# Side-chain chemistry at a minibinder interface with guanylate kinase

This site on guanylate kinase from Eubacteriales posed a problem of mixed chemistry. A binder had to meet basic target residues, including a number of arginines, along with acidic ones and a patch of aromatic rings. Covering such a surface strips water from charged groups, a cost that is repaid only if suitable partners take its place.

Target sequence: MNKGKLIVISGPSGAGKGTVIKQVLRRKDNVALSVSCTTRAPRPGEQEGVDYYYVSKEKFAQMIEEDGFLEYESFFDNSYGTPEEPVRKQLAQGINVILEIDVKGGMNIKKKVPEAELIFIAPPSMEILRSRLVGRKTETPDQIEKRTKRAFEEMQYQEQYDYVVVNDDLQQAVQQVIDIIEK

Starting design, a helical minibinder of 68 residues: MSKEEIARRFIAAVREMGGEGSMAEALRKAGIEDNPENRRKLEEFEDLLMPVKKEAREEAEEERRRRQ

The two are predicted to dock like this:
């Protein structure tokens, strides 16, 4: 049985990463999205082991001390992180695991897991990216400009990724990601 | 206040705070009443808010480095 691959997907907000990932998961039975740990309580409709692994703050801290996360981050009073053991178990079963993370997180994961394959999802242009951000209605023009500048900075890291997939035609981008996974 | 206006104010507050501080402090700075309903409204934007907070912290960290 061939081991699965850890696939790290990054790219600026507005590049369509989530849509690409959703289509890959729909088309391939041997690909799973990573399930994170969180210290927050489940929301209505969320399920243990599906949406998150819900753990105590004490357990989360213990896992940090044991170097048990591929990545982790805090958000105010709560923490989120990708546990390494469940991912490696899935890989050993031949399941490819997608981890969606920012570029700095992706670089850190590559250091910890050199065999990880890093895919950068790029927009066709910065103009198209900006137009997608404007449609969200949650940000002022100044906030959108800051996100656009941050997205441009993130685009500078794509050359350090193993693969770049330009998301112009969704189905072509999805197929390119599948081809990389199956390579 | 609409969910969108709450998110806009909260984002601005988080950025002004350099990605630091408590939820209560961020709500106060944003002019948002700290109650369970408003906290639930912000939870709907968590995927947007998490990178904003991280980015703000990184920007503040870079500024400290440049000044040294």
């Amino acid at each position: 049985m061939n081991k699965g691959k850890l696939i790290v997907i990054s790219g600026p907000s507005g590049a369509g990463k989530g849509t690409v990932i959703k289509q890959v998961l729909r088309r391939k039975d041997n690909v799973a999205l990573s399930v994170s740990c969180t210290t927050r309580a489940p929301r209505p409709g969320e399920q243990e082991g599906v949406d998150y692994y819900y753990v105590s703050k004490e357990k989360f801290a213990q896992m940090i001390e044991e170097d048990g996360f591929l990545e982790y981050e805090s958000f105010f009073d709560n923490s989120y992180g990708t546990p390494e053991e469940p991912v490696r178990k899935q890989l050993a079963q031949g399941i490819n695991v997608i981890l969606e993370i920012d570029v700095k997180g992706g670089m850190n994961i590559k250091k910890k897991v050199p065999e990880a394959e890093l895919i950068f999802i790029a927009p066709p242009s910065m103009e198209i990216l900006r137009s997608r951000l404007v449609g969200r209605k949650t940000e002022t023009p100044d906030q959108i400009e800051k996100r656009t500048k941050r997205a441009f900075e993130e685009m500078q890291y794509q050359e350090q990724y193993d693969y770049v997939v330009v998301n112009d035609d969704l189905q072509q981008a999805v197929q390119q990601v599948i081809d990389i996974i199956e390579k | 206040m609409s969910k969108e206006e709450i998110a806009r104010r909260f984002i601005a507050a988080v950025r002004e705070m350099g990605g630091e501080g408590s939820m209560a402090e961020a709500l106060r700075k944003a002019g948002i009443e700290d109650n369970p309903e408003n906290r639930r409204k912000l939870e709907e934007f968590e995927d947007l808010l998490m990178p904003v907070k991280k980015e703000a912290r990184e920007e503040a960290e870079e500024e400290r480095r440049r000044r040294q």

All structures were computed rather than measured, as was each verdict on whether a change helped, hurt or preserved binding.

In the starting model, binder helix 1 lay against the target's K137–E139 loop and Q143, and joined helix 2 in covering target F76. Helix 3 ran from target R40 and R43, past F75 and Y80, to D102, K104 and R150. Each mutant was made from the current lead, the best design at that point, and compared with it.

## The binder's contact face

The mutant combining E43Y and F45Y, both in helix 3, underperformed the starting design in silico. Binder E43 had held target R43 through a salt bridge, packing and a backbone hydrogen bond, while binder F45 had rested on target T138. The mutant could not be placed reliably on the target. Losing the charge at 43 or adding a hydroxyl at 45 might each have been costly, but the pair did not separate them.

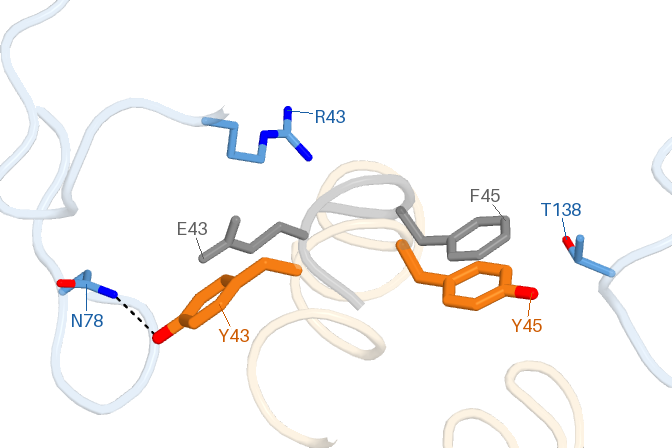
Binder changes E43Y and F45Y with target R43, N78 and T138, showing old side chains in gray, new ones in orange and target residues in blue. The close-ups each come from a single predicted structure, whose polar contacts are dashed; the text follows the consensus of the predictions, so the two can differ.

With V14E in helix 1 and E55D in helix 3, the modelled interaction got weaker. Binder V14 had only grazed target F76, and binder E55 had lain against target R150, close to the like charge of target E154. No dependable binding geometry emerged. A carboxylate beside an aromatic ring and a shorter reach toward the arginine were both plausible liabilities.

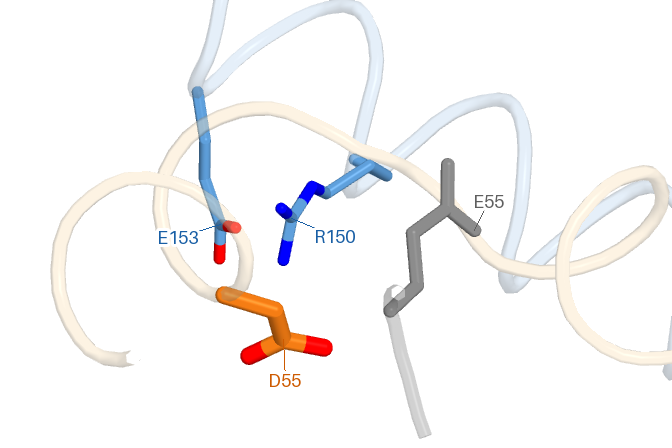
Binder change E55D with target R150 and E153, with the mutant laid onto the earlier design's pose.

E62Y, near the end of helix 3, scored below the starting design. The glutamate had made only marginal contact with target K104, and the mutant's position on the target was uncertain. So faint a contact did not explain the result, and the starting design remained the current lead.

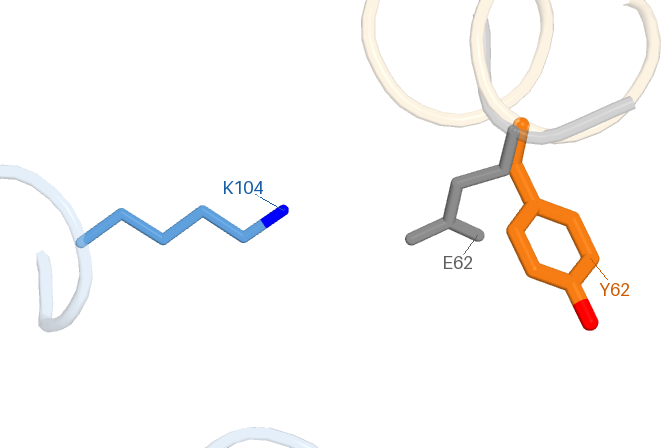
Binder change E62Y with target K104, with the mutant superimposed on the earlier design's pose.

Together, E43D and P51E in helix 3 outperformed the starting design in silico, and this mutant became the current lead. Binder D43 kept the salt bridge and packing with target R43, though not the backbone hydrogen bond. Binder P51 had had no consistent partner, whereas E51 hydrogen-bonded to target S13 and formed a salt bridge with target R147. Binder E55 also paired with R147, while binder E58 stopped packing against target K104. The new polar contacts offered a likely explanation, as did removing a proline, which interrupts a helix's backbone hydrogen bonding. Neither change was tested alone, however.

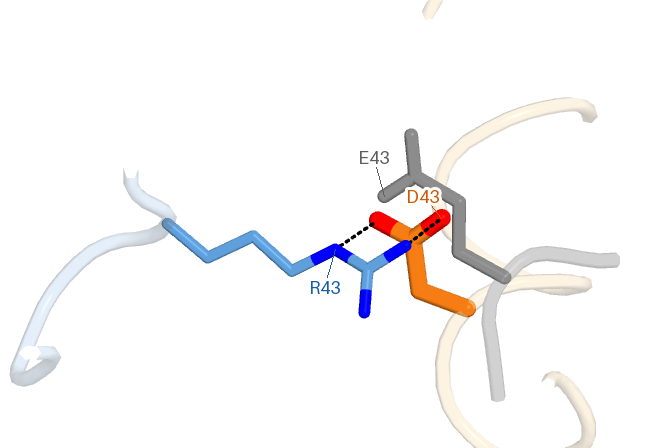
Binder change E43D beside target R43.

## Charged contacts of helices 1 and 3

K54N in helix 3 was expected to hurt binding. The lysine had formed salt bridges with target E73 and D102, whereas asparagine offered only a hydrogen bond to E73. A short, neutral amide apparently could not replace a long cation between these acids.

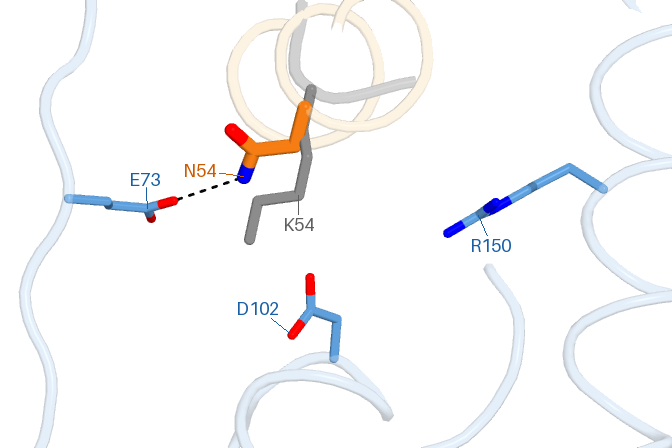
Binder change K54N with target E73, D102 and R150.

Pairing R8E in helix 1 with E55Q in helix 3 gave a mutant that scored below the current lead. Binder R8 had hydrogen-bonded to the backbone of target K137 and leaned on T138, while E8 touched target T140 instead. Binder Q55 stayed against target R150 but lacked the salt bridge to R147, and binder E51 lost its hydrogen bond to target S13. Either change could have contributed, since one removed a hydrogen-bond donor and the other a complementary charge.

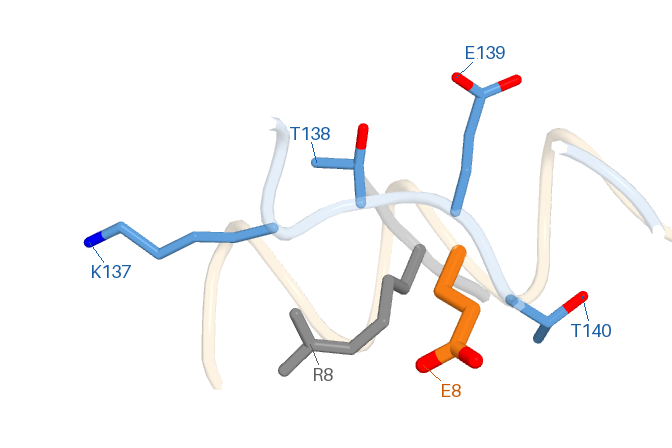
Binder change R8E with target K137, T138, E139 and T140.

The modelled interaction became far weaker with E46Y and E58N, both in helix 3. Binder E46 had formed salt bridges with target R40 and R43, hydrogen-bonded to Y80 and touched F75. Binder E58 had paired with target R150 while sitting near the like-charged D102. The mutant had no trustworthy placement. Both changes removed ion pairs, and a bulky ring seemed ill suited to the polar network around position 46.

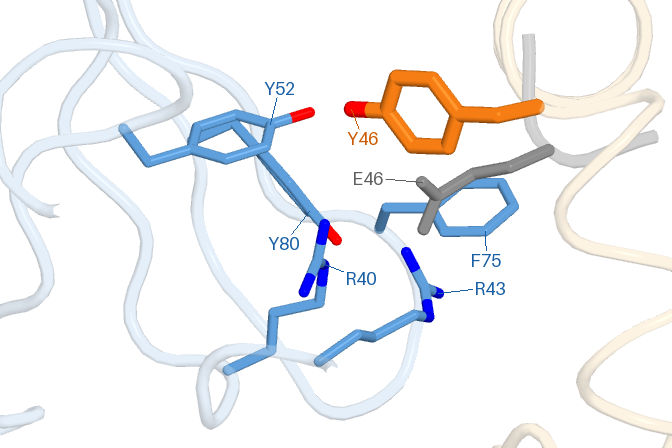
Binder change E46Y with target R40, R43, Y52, F75 and Y80.

E46A alone scored far below the current lead. Its binding geometry was also unresolved, but a methyl group could supply neither the charge for target R40 and R43 nor an acceptor for target Y80. This mutant isolated the importance of binder E46 and suggested that its loss could have accounted for the preceding result. The current lead still carried only E43D and P51E.

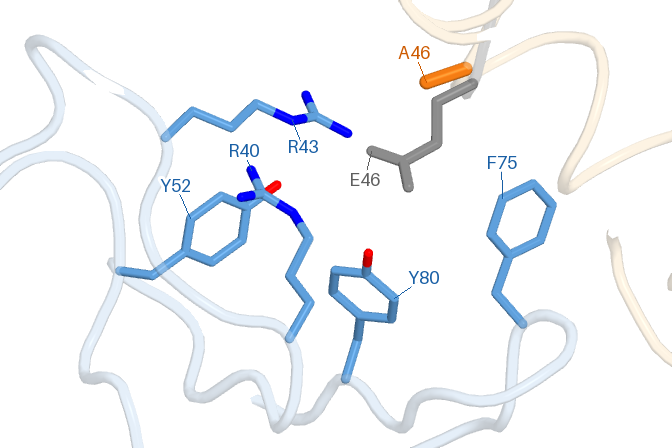
Binder change E46A among target R40, R43, Y52, F75 and Y80.

## Helix 2 and the C-terminal part of helix 3

M23G in helix 2 underperformed in silico. Methionine had packed against target F76, which glycine scarcely reached. The change probably left the ring less well covered, and glycine's flexibility may also have loosened the helix.

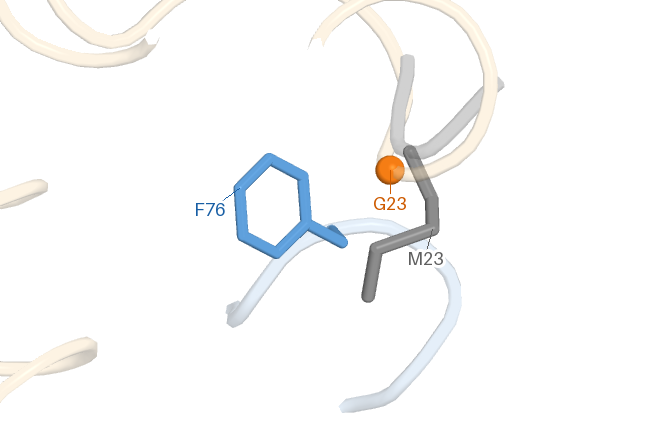
Binder change M23G beside target F76.

E55D, this time alone, weakened the modelled interaction. Aspartate retained the salt bridge to target R147 and the packing against R150, and it added a salt bridge to R150. Binder E51 also gained one with target R136. The contacts therefore did not account for the outcome. Aspartate's lower helix propensity was one possible cause.

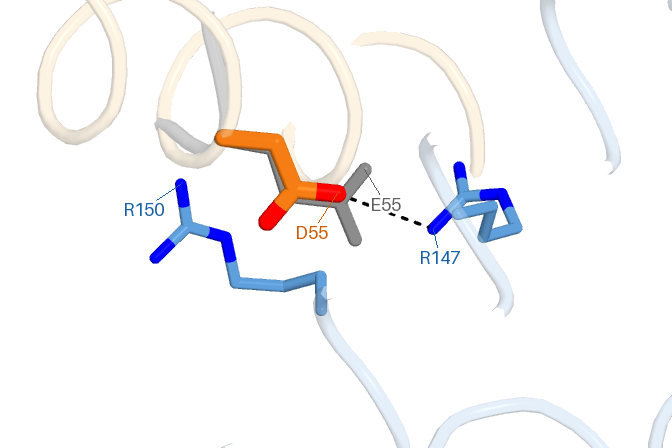
Binder change E55D with target R147 and R150.

K54R scored above the current lead and was carried forward. Arginine preserved the lysine's salt bridges to target E73 and D102 and also packed against D102. Its broad, flat guanidinium group probably fitted the acidic pair better than lysine's compact ammonium group. Taken with K54N, this suggested that the position rewarded positive charge and reach.

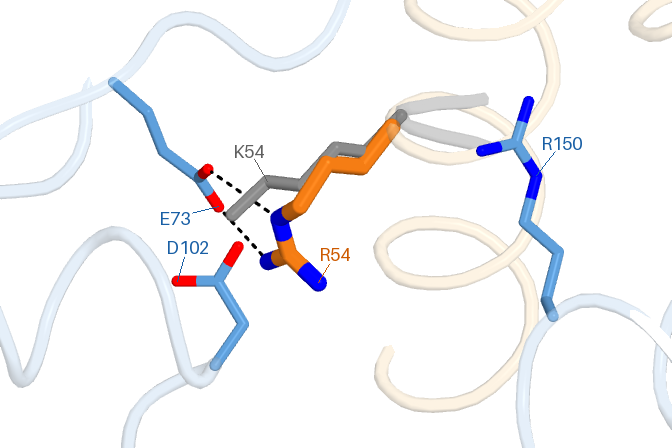
Binder change K54R with target E73, D102 and R150.

A26Y in helix 2 was expected to hurt binding severely. Tyrosine touched target F76, as alanine had, but contacts shifted elsewhere. Binder L49 gained target F76 and binder E51 paired with target R136, while binder I11 lost target Q143 and binder M50 lost target E73. Such scattered effects suggested that making room for the large ring had displaced the binder.

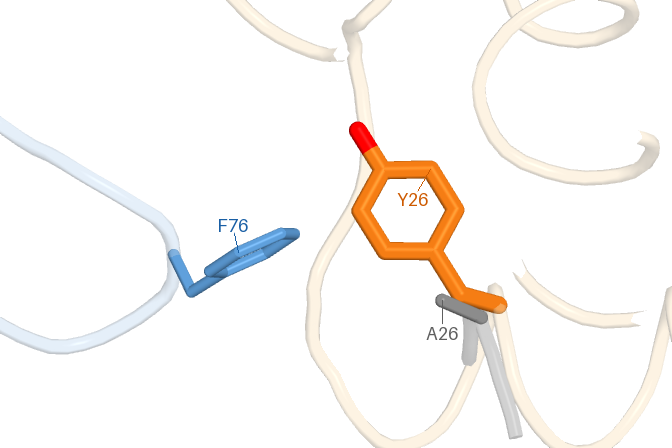
Binder change A26Y beside target F76.

By itself, E55Q scored about level with the current lead and was not retained. Glutamine still lay against target R150 but gave up the salt bridge and packing with R147, and binder L48 lost contact with target T138. Charge at 55 thus seemed dispensable, with the aspartate result pointing instead to length or helix preference. This also made R8E the likelier liability in the earlier pair, although that mutant had lacked K54R.

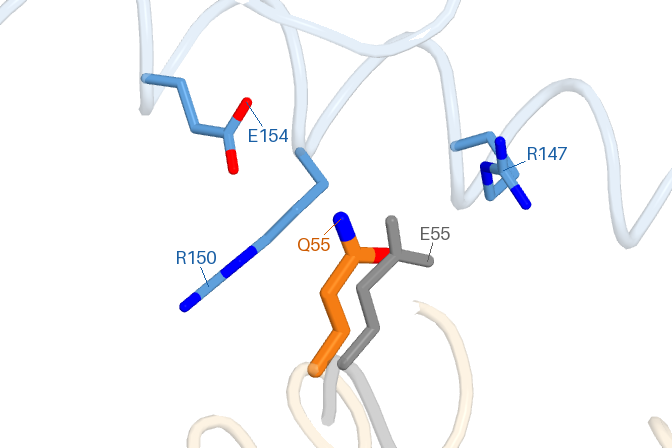
Binder change E55Q with target R147, R150 and E154.

Combining A26I in helix 2 with E58D in helix 3 left the modelled interaction essentially as strong as before, and the current lead stood. Binder I26 remained on target F76. Binder D58 kept the salt bridge to target K104 and stayed near D102, but no longer reached R150. Elsewhere, binder V14 met target F76, and target D77 gained a backbone hydrogen bond with binder M23 and a salt bridge with binder R39. Against this, binder M50 left target E73, and binder R54 and E59 lost salt bridges to target D102 and K146, respectively. The gains and losses may have cancelled.

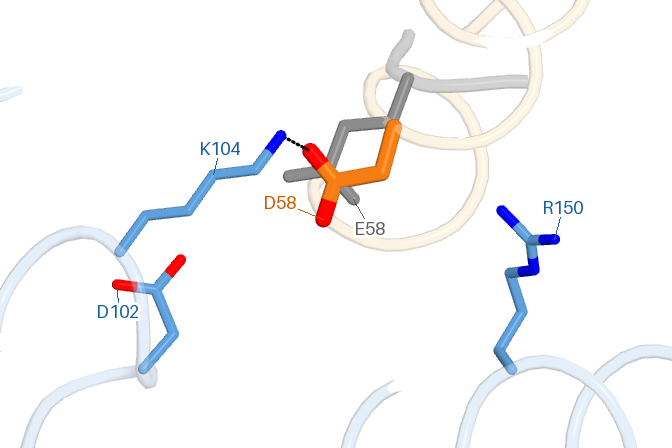
Binder change E58D with target D102, K104 and R150.

## The target's S74–F76 segment

K53Y in helix 3 outperformed the current lead in silico and replaced it. Lysine had lain across target F75 and F76 without forming a salt bridge. Tyrosine kept those contacts, extended to target S74 and hydrogen-bonded to the backbone of F76. A ring tipped with a hydroxyl plausibly suited this mixture of aromatic side chains and accessible backbone, enough to outweigh the loss of a salt bridge between binder R15 and target E139.

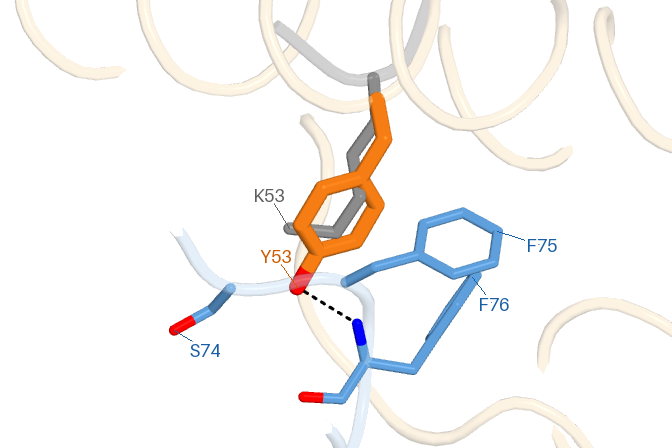
Binder change K53Y with target S74, F75 and F76.

M23L in helix 2 was expected neither to help nor to hurt, so methionine stayed. Leucine covered target F76 as methionine had, although binder E55 lost its packing against target R147. Set beside M23G, this implied that the position needed hydrophobic bulk more than methionine in particular.

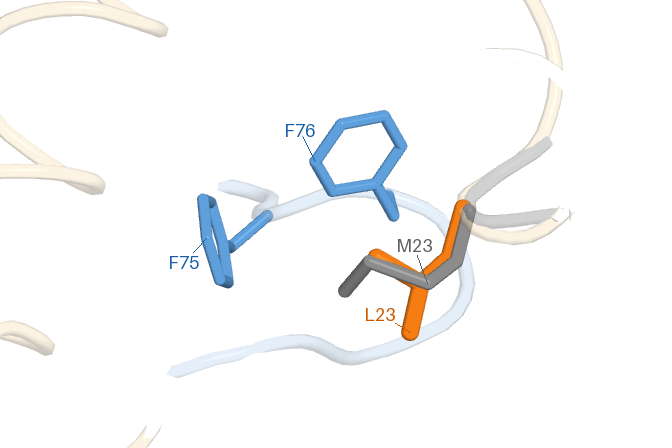
Binder change M23L with target F75 and F76.

A26E, in the same helix, scored far below the current lead. Alanine had sat against target F76, and the mutant yielded no reliable model of the complex. Pressing a carboxylate against a nonpolar ring would probably have cost hydration with little return. Size alone seemed an incomplete explanation, because isoleucine had been tolerated here, at least alongside E58D.

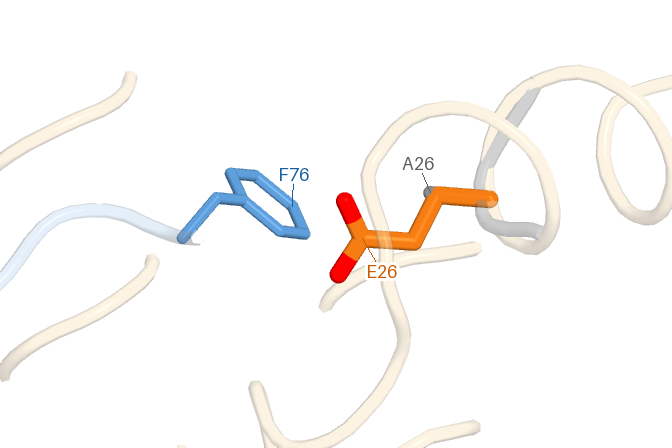
Binder change A26E beside target F76, with the mutant overlaid on the earlier design's pose.

## The interface as a whole

The best design carried E43D, P51E, K53Y and K54R. It scored far above the starting design in silico, and its interface was predicted with confidence.

Final sequence: MSKEEIARRFIAAVREMGGEGSMAEALRKAGIEDNPENRRKLDEFEDLLMEVYREAREEAEEERRRRQ

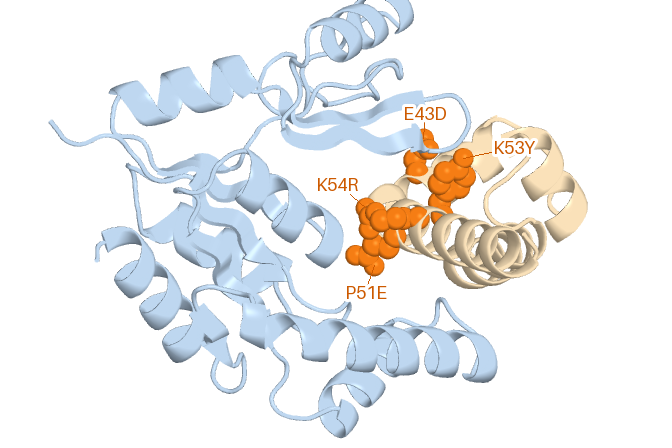
The whole final complex, with the target in pale blue, the binder in pale orange and the side chains that differ from the start as orange spheres.

The predictions favored a binder whose helix 3 answered each region of the target in turn. The clearest requirement was glutamate at binder position 46, which in the final model paired with target R40 and R43 and hydrogen-bonded to target Y52 and Y80. Binder position 53 did better with tyrosine against target S74–F76, and position 54 with a long cation, preferably arginine, between target E73 and D102. Binder D43 and E51 were favored as a pair, the former facing target R43 and the latter target S13 and R147.

Around target F76, the predictions favored nonpolar side chains of suitable size: methionine or leucine at binder position 23, and alanine or possibly isoleucine at 26. Glutamate and glutamine served about equally at binder position 55, and indirect evidence supported keeping binder R8 against the target's K137–T140 loop.

The changes most clearly to avoid were removing the carboxylate at binder position 46 and placing tyrosine or glutamate at 26. Glycine at 23, asparagine at 54, aspartate at 55 and tyrosine at 62 were also predicted to weaken binding. Added salt bridges did not guarantee a gain, and the models appeared to favor side chains that matched the local target surface in reach and shape while also suiting the helix that carried them.